User: Which surface of the target, a PIN domain-containing protein from Sphingomonadales, does this 70-residue minibinder cover?

Target: MKLLLDTHVVLWWLRDDPRLGPRSRAMIAGGNNEILVSIATPWEVAIKYRIGKLDESSMAVLDAIGSAGMSVIDIRRPHLEALEKLPKGHGDPFDHFILAQAGAEAATLMTGDRQMAAYGIPCIGIS

Starting binder: SSRFDDDDDDDDEIEEAFYDAMVGLMKIFADYVDENRDNGGGDDDEVIEVYNLLTDLAEELYKEFDEYLE

In silico complex, binder last:
Amino acid sequence: MKLLLDTHVVLWWLRDDPRLGPRSRAMIAGGNNEILVSIATPWEVAIKYRIGKLDESSMAVLDAIGSAGMSVIDIRRPHLEALEKLPKGHGDPFDHFILAQAGAEAATLMTGDRQMAAYGIPCIGIS
Amino acid sequence: SSRFDDDDDDDDEIEEAFYDAMVGLMKIFADYVDENRDNGGGDDDEVIEVYNLLTDLAEELYKEFDEYLE
């Protein structure tokens, strides 16, 4: 299947963080799925690194993505069109964009945020 | 609801303005990528310059709205 990872999942992967559970790690590493990461993820990381909200650089994130054999996908007009059709939220615009992008790409979003499943786009957790 | 200079404590309106601004930057990014992909090039230094400019603008937005973003 196509799995699009949200930004937290990518960071937990990089950090070997136990919040990303063994089932999810096996799905990412197992070679049976197409693993996608939005360009919005290293962009969000770059911004938050500059303002002191994250310790990881966007280069470290891109290196981890490449080493794991994950594919980076661009921000495209159809992704923004999909975002405009979702209910407007007060949450993180990067998280909402990546969810909309998953829908537009016919991918399943891997996320720890249970509220994302309420948008009617396929999601899986981080167990 | 109406905005007042002395009663400017509606976090929902501020958070919505931040969200809309960030989506606006994403749209600019997408438009630029689409035009450069349609012209058969993804190796243009201009794409990198636009990315850097958008990153600078996003950083300023985050700094401006930091106290309102939870």
């Amino acid at each position: 299947m196509k799995l699009l990872l949200d930004t937290h999942v990518v960071l937990w992967w990089l950090r070997d963080d136990p919040r990303l559970g063994p089932r999810s790690r096996a799905m990412i590493a197992g070679g049976n799925n197409e693993i996608l990461v939005s360009i919005a993820t290293p962009w969000e990381v770059a911004i938050k690194y500059r303002i002191g909200k994250l310790d990881e650089s966007s280069m470290a994130v891109l290196d981890a993505i490449g080493s794991a054999g994950m594919s980076v996908i661009d921000i495209r007009r159809p992704h923004l069109e999909a975002l405009e059709k979702l209910p407007k939220g007060h949450g993180d615009p990067f998280d909402h964009f990546i969810l909309a992008q998953a829908g537009a790409e016919a991918a399943t979003l891997m996320t720890g945020d249970r509220q994302m499943a309420a948008y009617g786009i396929p999601c899986i957790g981080i167990s | 609801s109406s905005r007042f200079d002395d009663d400017d404590d509606d976090d929902d309106e501020i958070e919505e303005a931040f969200y809309d601004a960030m989506v606006g930057l994403m749209k600019i990014f997408a438009d630029y990528v689409d035009e450069n992909r349609d012209n058969g090039g993804g190796d243009d230094d201009e794409v990198i310059e636009v990315y850097n400019l958008l990153t600078d603008l996003a950083e300023e937005l985050y700094k401006e709205f930091d106290e309102y973003l939870e």

Model: Its two helices cover a hydrophobic patch around target W43, I47, I75, P93 and F94, bordered by charged residues such as R50, D74, R76 and K88. All structures and outcomes discussed here come from computation, not measurement.

User: What does Y51F do in the binder's second helix?

Model: Y51 rests against target W43. The edit is predicted to improve binding, and this mutant becomes the parent sequence for further edits. F51 touches target P42 and A46 as well as W43, while binder T55 gains target A46 and I47. Losing the hydroxyl probably lets the ring settle into a nonpolar site.

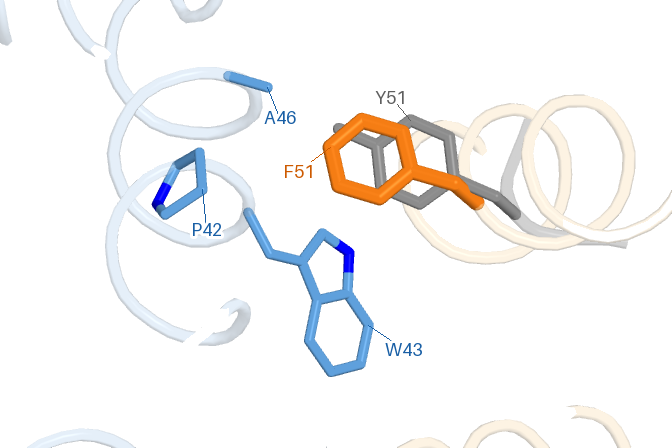
Y51F beside target P42, W43 and A46, with the old side chain gray, the new one orange and target residues blue. The close-ups each come from a single predicted structure, whose polar contacts are dashed; the text follows the consensus of the predictions, so the two can differ.

User: How about Y62T, further along that helix?

Model: Y62 lies against target I47, I51 and F94. The mutant scores below the parent sequence and is dropped. T62 reaches only I51, suggesting that threonine is too short to cover this patch.

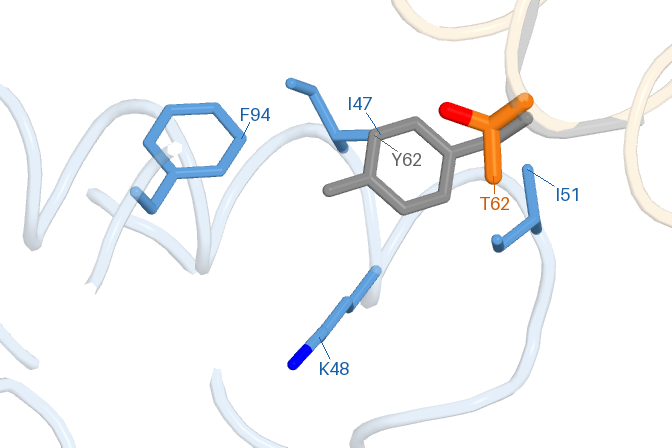
Y62T with target I47, K48, I51 and F94.

User: What happens with V33E/D34N/F51A?

Model: In the first helix, V33 touches target D74 and R76, and D34 forms salt bridges with target R76 and R77. F51 covers target P42, W43 and A46. The calculation strongly disfavors the combination, so it is discarded. No reliable pose emerges. Lost ring packing, lost charge pairing or repulsion from D74 could each contribute.

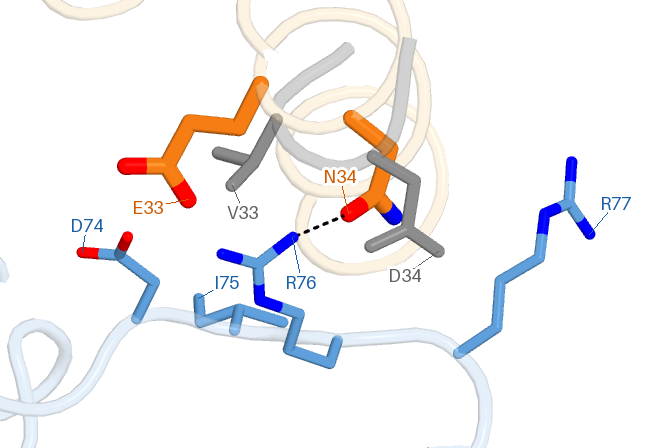
V33E/D34N with target D74, I75, R76 and R77.

User: And L54M?

Model: L54, in the second helix, contacts target W43. This mutant is more likely to bind, by the model, and becomes the parent sequence. M54 keeps that contact, and its backbone takes over a hydrogen bond to W43 from binder T55. Binder A58 also meets W43. Flexible methionine may let the helix fit more closely around the indole.

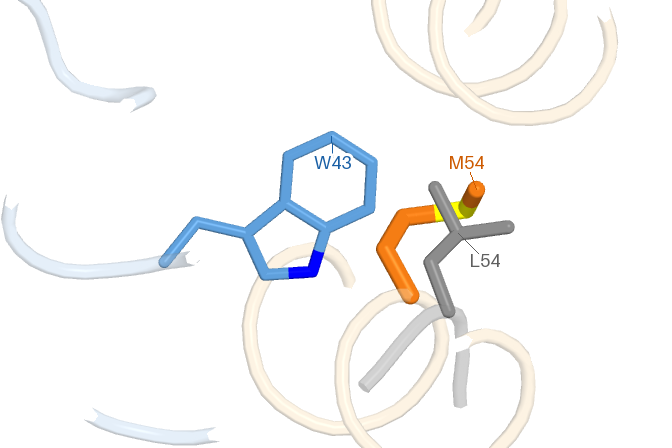
L54M beside target W43.

User: What about M26W?

Model: M26, in the first helix, sits among target W43, I75, P93, F94 and F97. The mutant scores far below the parent sequence and is set aside. The model cannot place it confidently; a rigid indole is probably too bulky for the pocket.

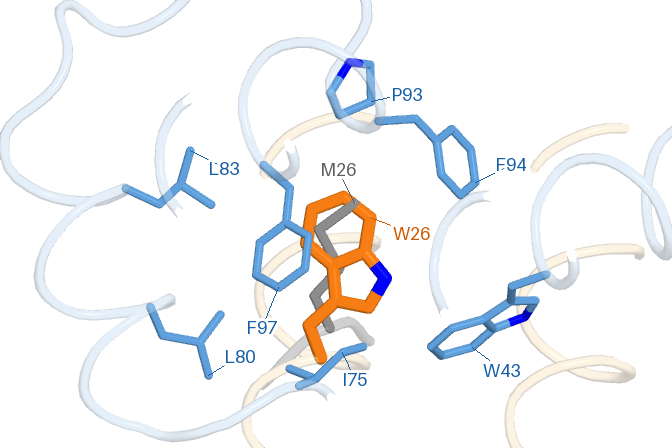
M26W among target W43, I75, L80, L83, P93, F94 and F97.

User: How does F29M fare, one turn along?

Model: F29 leans on target W43 and I75. The edit is predicted to impair binding, so phenylalanine stays. M29 touches the same residues, but binder M26 loses target I75, and binder F51 loses target P42 and A46. The ring may brace the neighboring packing.

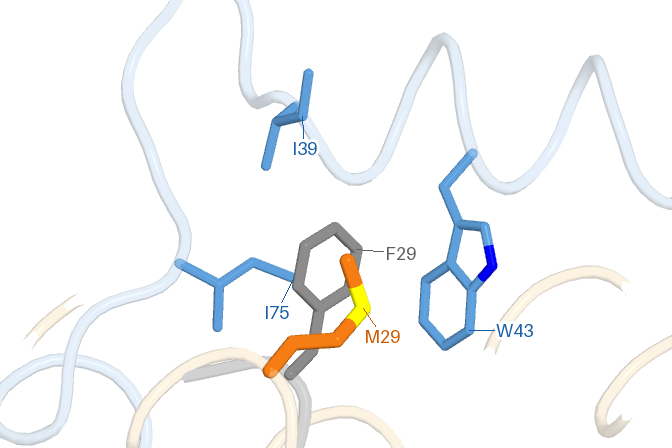
F29M with target I39, W43 and I75.

User: What does S2N do?

Model: S2 lies in the binder's N-terminal loop, with no lasting target contact. The mutant scores about level with the parent sequence, which is retained. N2 finds no steady partner either, which likely explains the result.

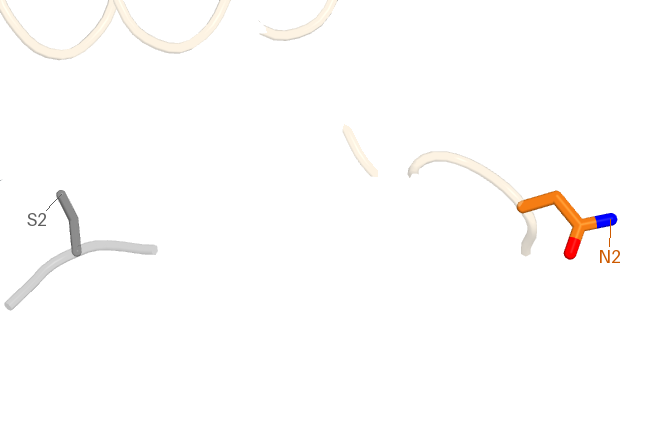
S2N, with the old binder laid onto the new pose and no target residue near enough to draw.

User: And V47M/E59V/K63L, in the second helix?

Model: Binder V47 has no steady target contact, E59 forms a salt bridge with target R50, and K63 grazes target I51. The calculation favors this mutant, and all three edits enter the parent sequence. V59 rests on target I47, R50 and I51, L63 settles against I51, and binder M47 still lacks a partner. Added hydrophobic packing plausibly outweighs the lost salt bridge, though no single edit can take the credit.

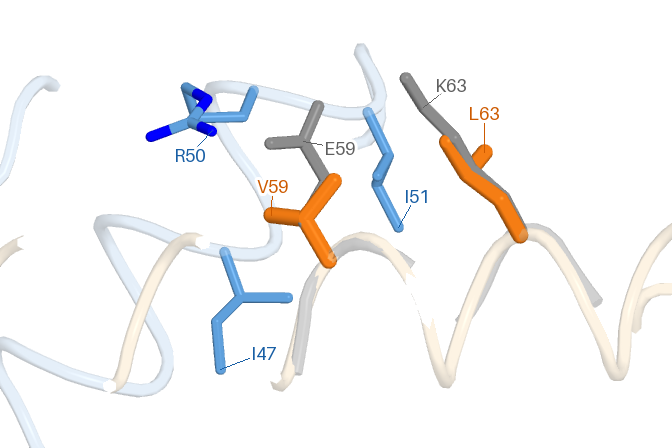
E59V/K63L with target I47, R50 and I51.

User: What does F29M do in this background?

Model: F29 still contacts target W43 and I75. The mutant is less likely to bind, by the model, and is dropped. M29 keeps both partners, but binder F51 loses target S58, and binder M54 loses its hydrogen bond to W43. Again, the ring seems to support contacts elsewhere.

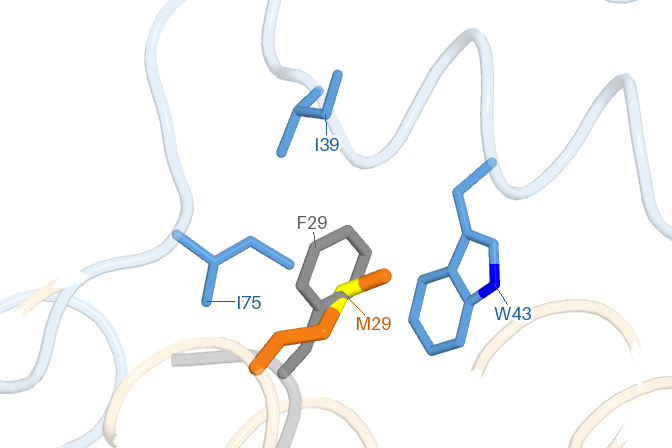
F29M beside target I39, W43 and I75.

User: How about A58G?

Model: A58, in the second helix, touches target W43 and I47. Predicted binding is about unchanged, and alanine stays. G58 only brushes I47, while binder F29 gains target I39. The methyl group apparently contributes little, or its loss is offset.

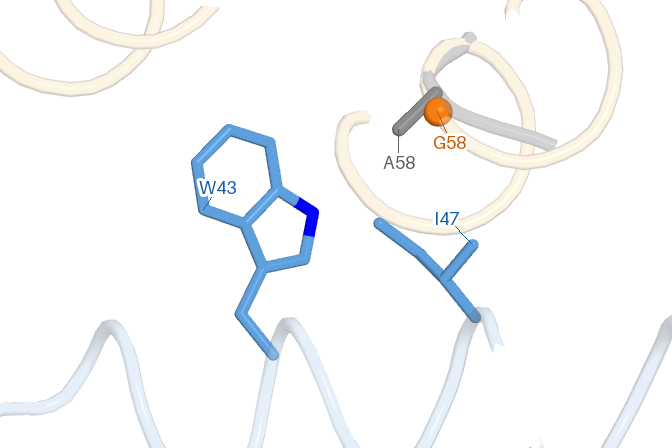
A58G with target W43 and I47.

User: What comes of D12N/F18P/R37N, in the first helix?

Model: D12 has no steady target partner, F18 skims target P93, and R37 pairs with target D74 while lying against R76. The combination is disfavored by the calculation and discarded. N12 and P18 make no lasting contact, and N37 just reaches R76. Proline may distort the helix, and the missing salt bridge may matter, but their effects cannot be separated.

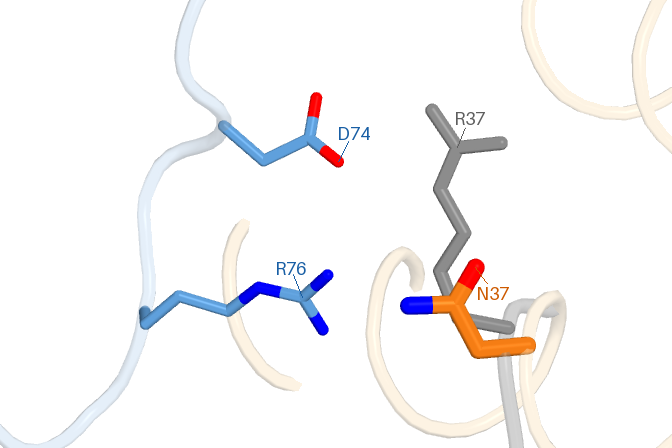
R37N with target D74 and R76.

User: And D45E?

Model: D45, in the second helix, has no stable target contact. The mutant scores much like the parent sequence and is not adopted. E45 also lacks a partner and keeps the same charge, so the interface is presumably undisturbed.

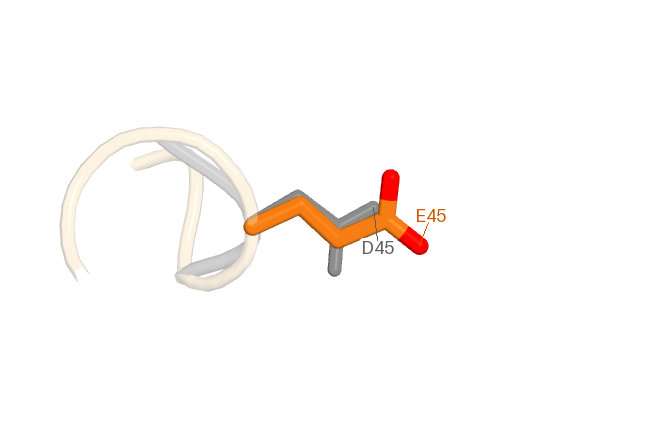
D45E, with no target residue close enough to draw.

User: What about K27M?

Model: K27, in the first helix, touches target R77 and L80 and forms a salt bridge with target E84. The calculation has no clear preference, so lysine stays. M27 retains only L80, suggesting that this salt bridge adds little.

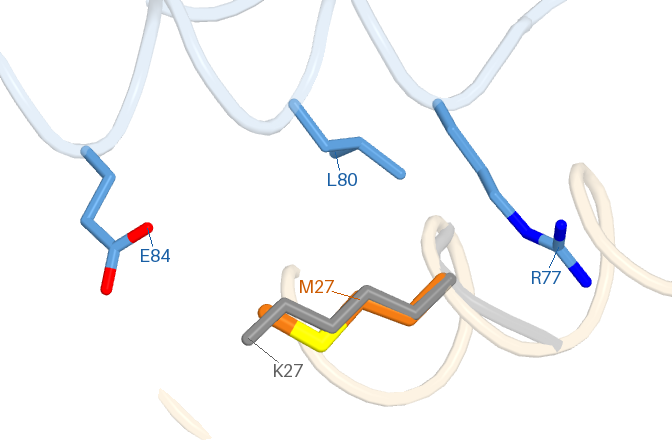
K27M with target R77, L80 and E84.

User: How does S1Q/V23R/Y62M fare?

Model: Terminal S1 has no steady contact, V23 in the first helix meets target L83, and Y62 covers target I47, I51 and F94. These edits are predicted to impair binding severely, and none is kept. There is no trustworthy pose to inspect. A large charged residue beside L83, loss of the tyrosine ring, or both may be responsible.

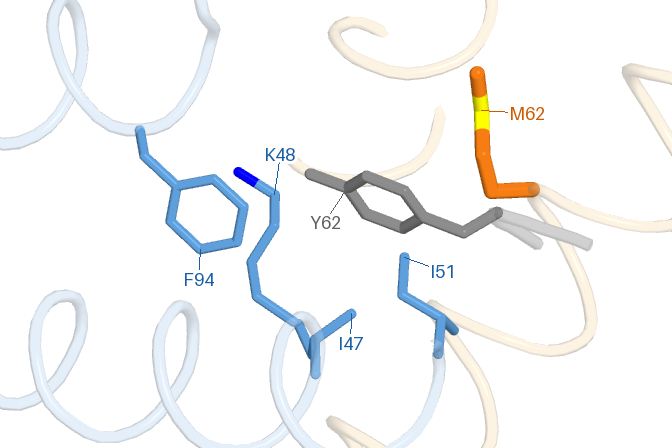
Y62M laid onto the earlier design's pose, with target I47, K48, I51 and F94.

User: What does L63Y do?

Model: L63 rests on target I51. The mutant is about as likely to bind, by the model, and leucine remains. Y63 also contacts I51, while binder Y62 loses target F94. The larger ring seems to offer no net advantage.

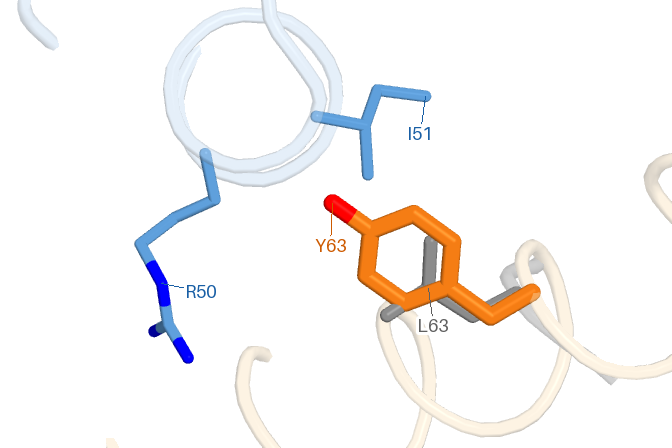
L63Y with target R50 and I51.

User: And V23Q/M54L/V59E?

Model: V23 touches target L83, M54 contacts target W43, and V59 covers target I47, R50 and I51. The mutant scores far below the parent sequence, which stands. Q23 still meets L83, L54 touches W43 without the backbone hydrogen bond, and E59 regains the R50 salt bridge but loses I47. Binder R37 also loses its pairing with target D74, and binder F51 loses target I39 and S58. Reversing two retained edits and adding polarity beside L83 may all contribute.

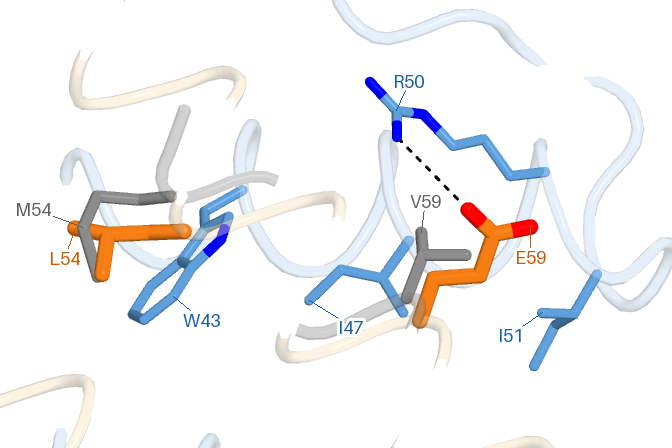
M54L/V59E with target W43, I47, R50 and I51.

User: Which design is best overall?

Model: The one carrying V47M/Y51F/L54M/E59V/K63L. It scores far above the starting binder, and its interface is predicted with confidence.

Final binder: SSRFDDDDDDDDEIEEAFYDAMVGLMKIFADYVDENRDNGGGDDDEMIEVFNLMTDLAVELYLEFDEYLE

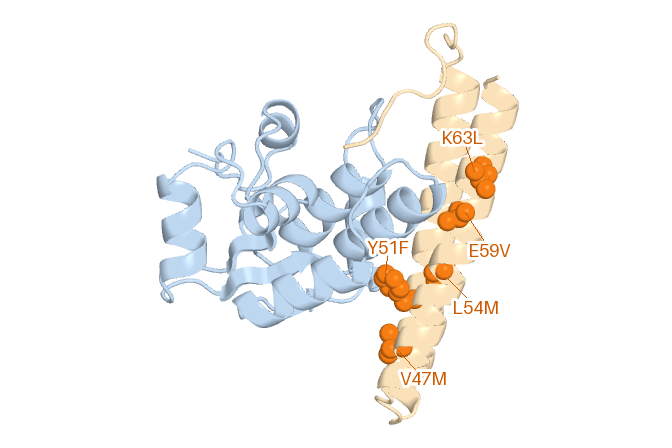
The whole final complex, with the target pale blue, the binder pale orange and side chains that differ from the start as orange spheres.

User: What does this target want from a binder?

Model: The predictions favor close nonpolar packing around target W43, using binder methionines at 26 and 54 and phenylalanines at 29 and 51. Over target I47 and I51, they favor tyrosine at binder position 62 and, on evidence from combined edits, hydrophobic residues at 59 and 63. Leucine and tyrosine serve about equally at 63.

Around the rim, binder E16, D20, D31, D34 and D56 pair with basic target residues, and binder R37 pairs with target D74. None is tested alone, and salt bridges are not always needed, as K27M suggests.

The predictions argue against tryptophan at binder position 26, methionine at 29 and threonine at 62. More tentatively, since these come in combinations, they discourage polar or charged residues at 23, alanine at 51 and proline within the first helix.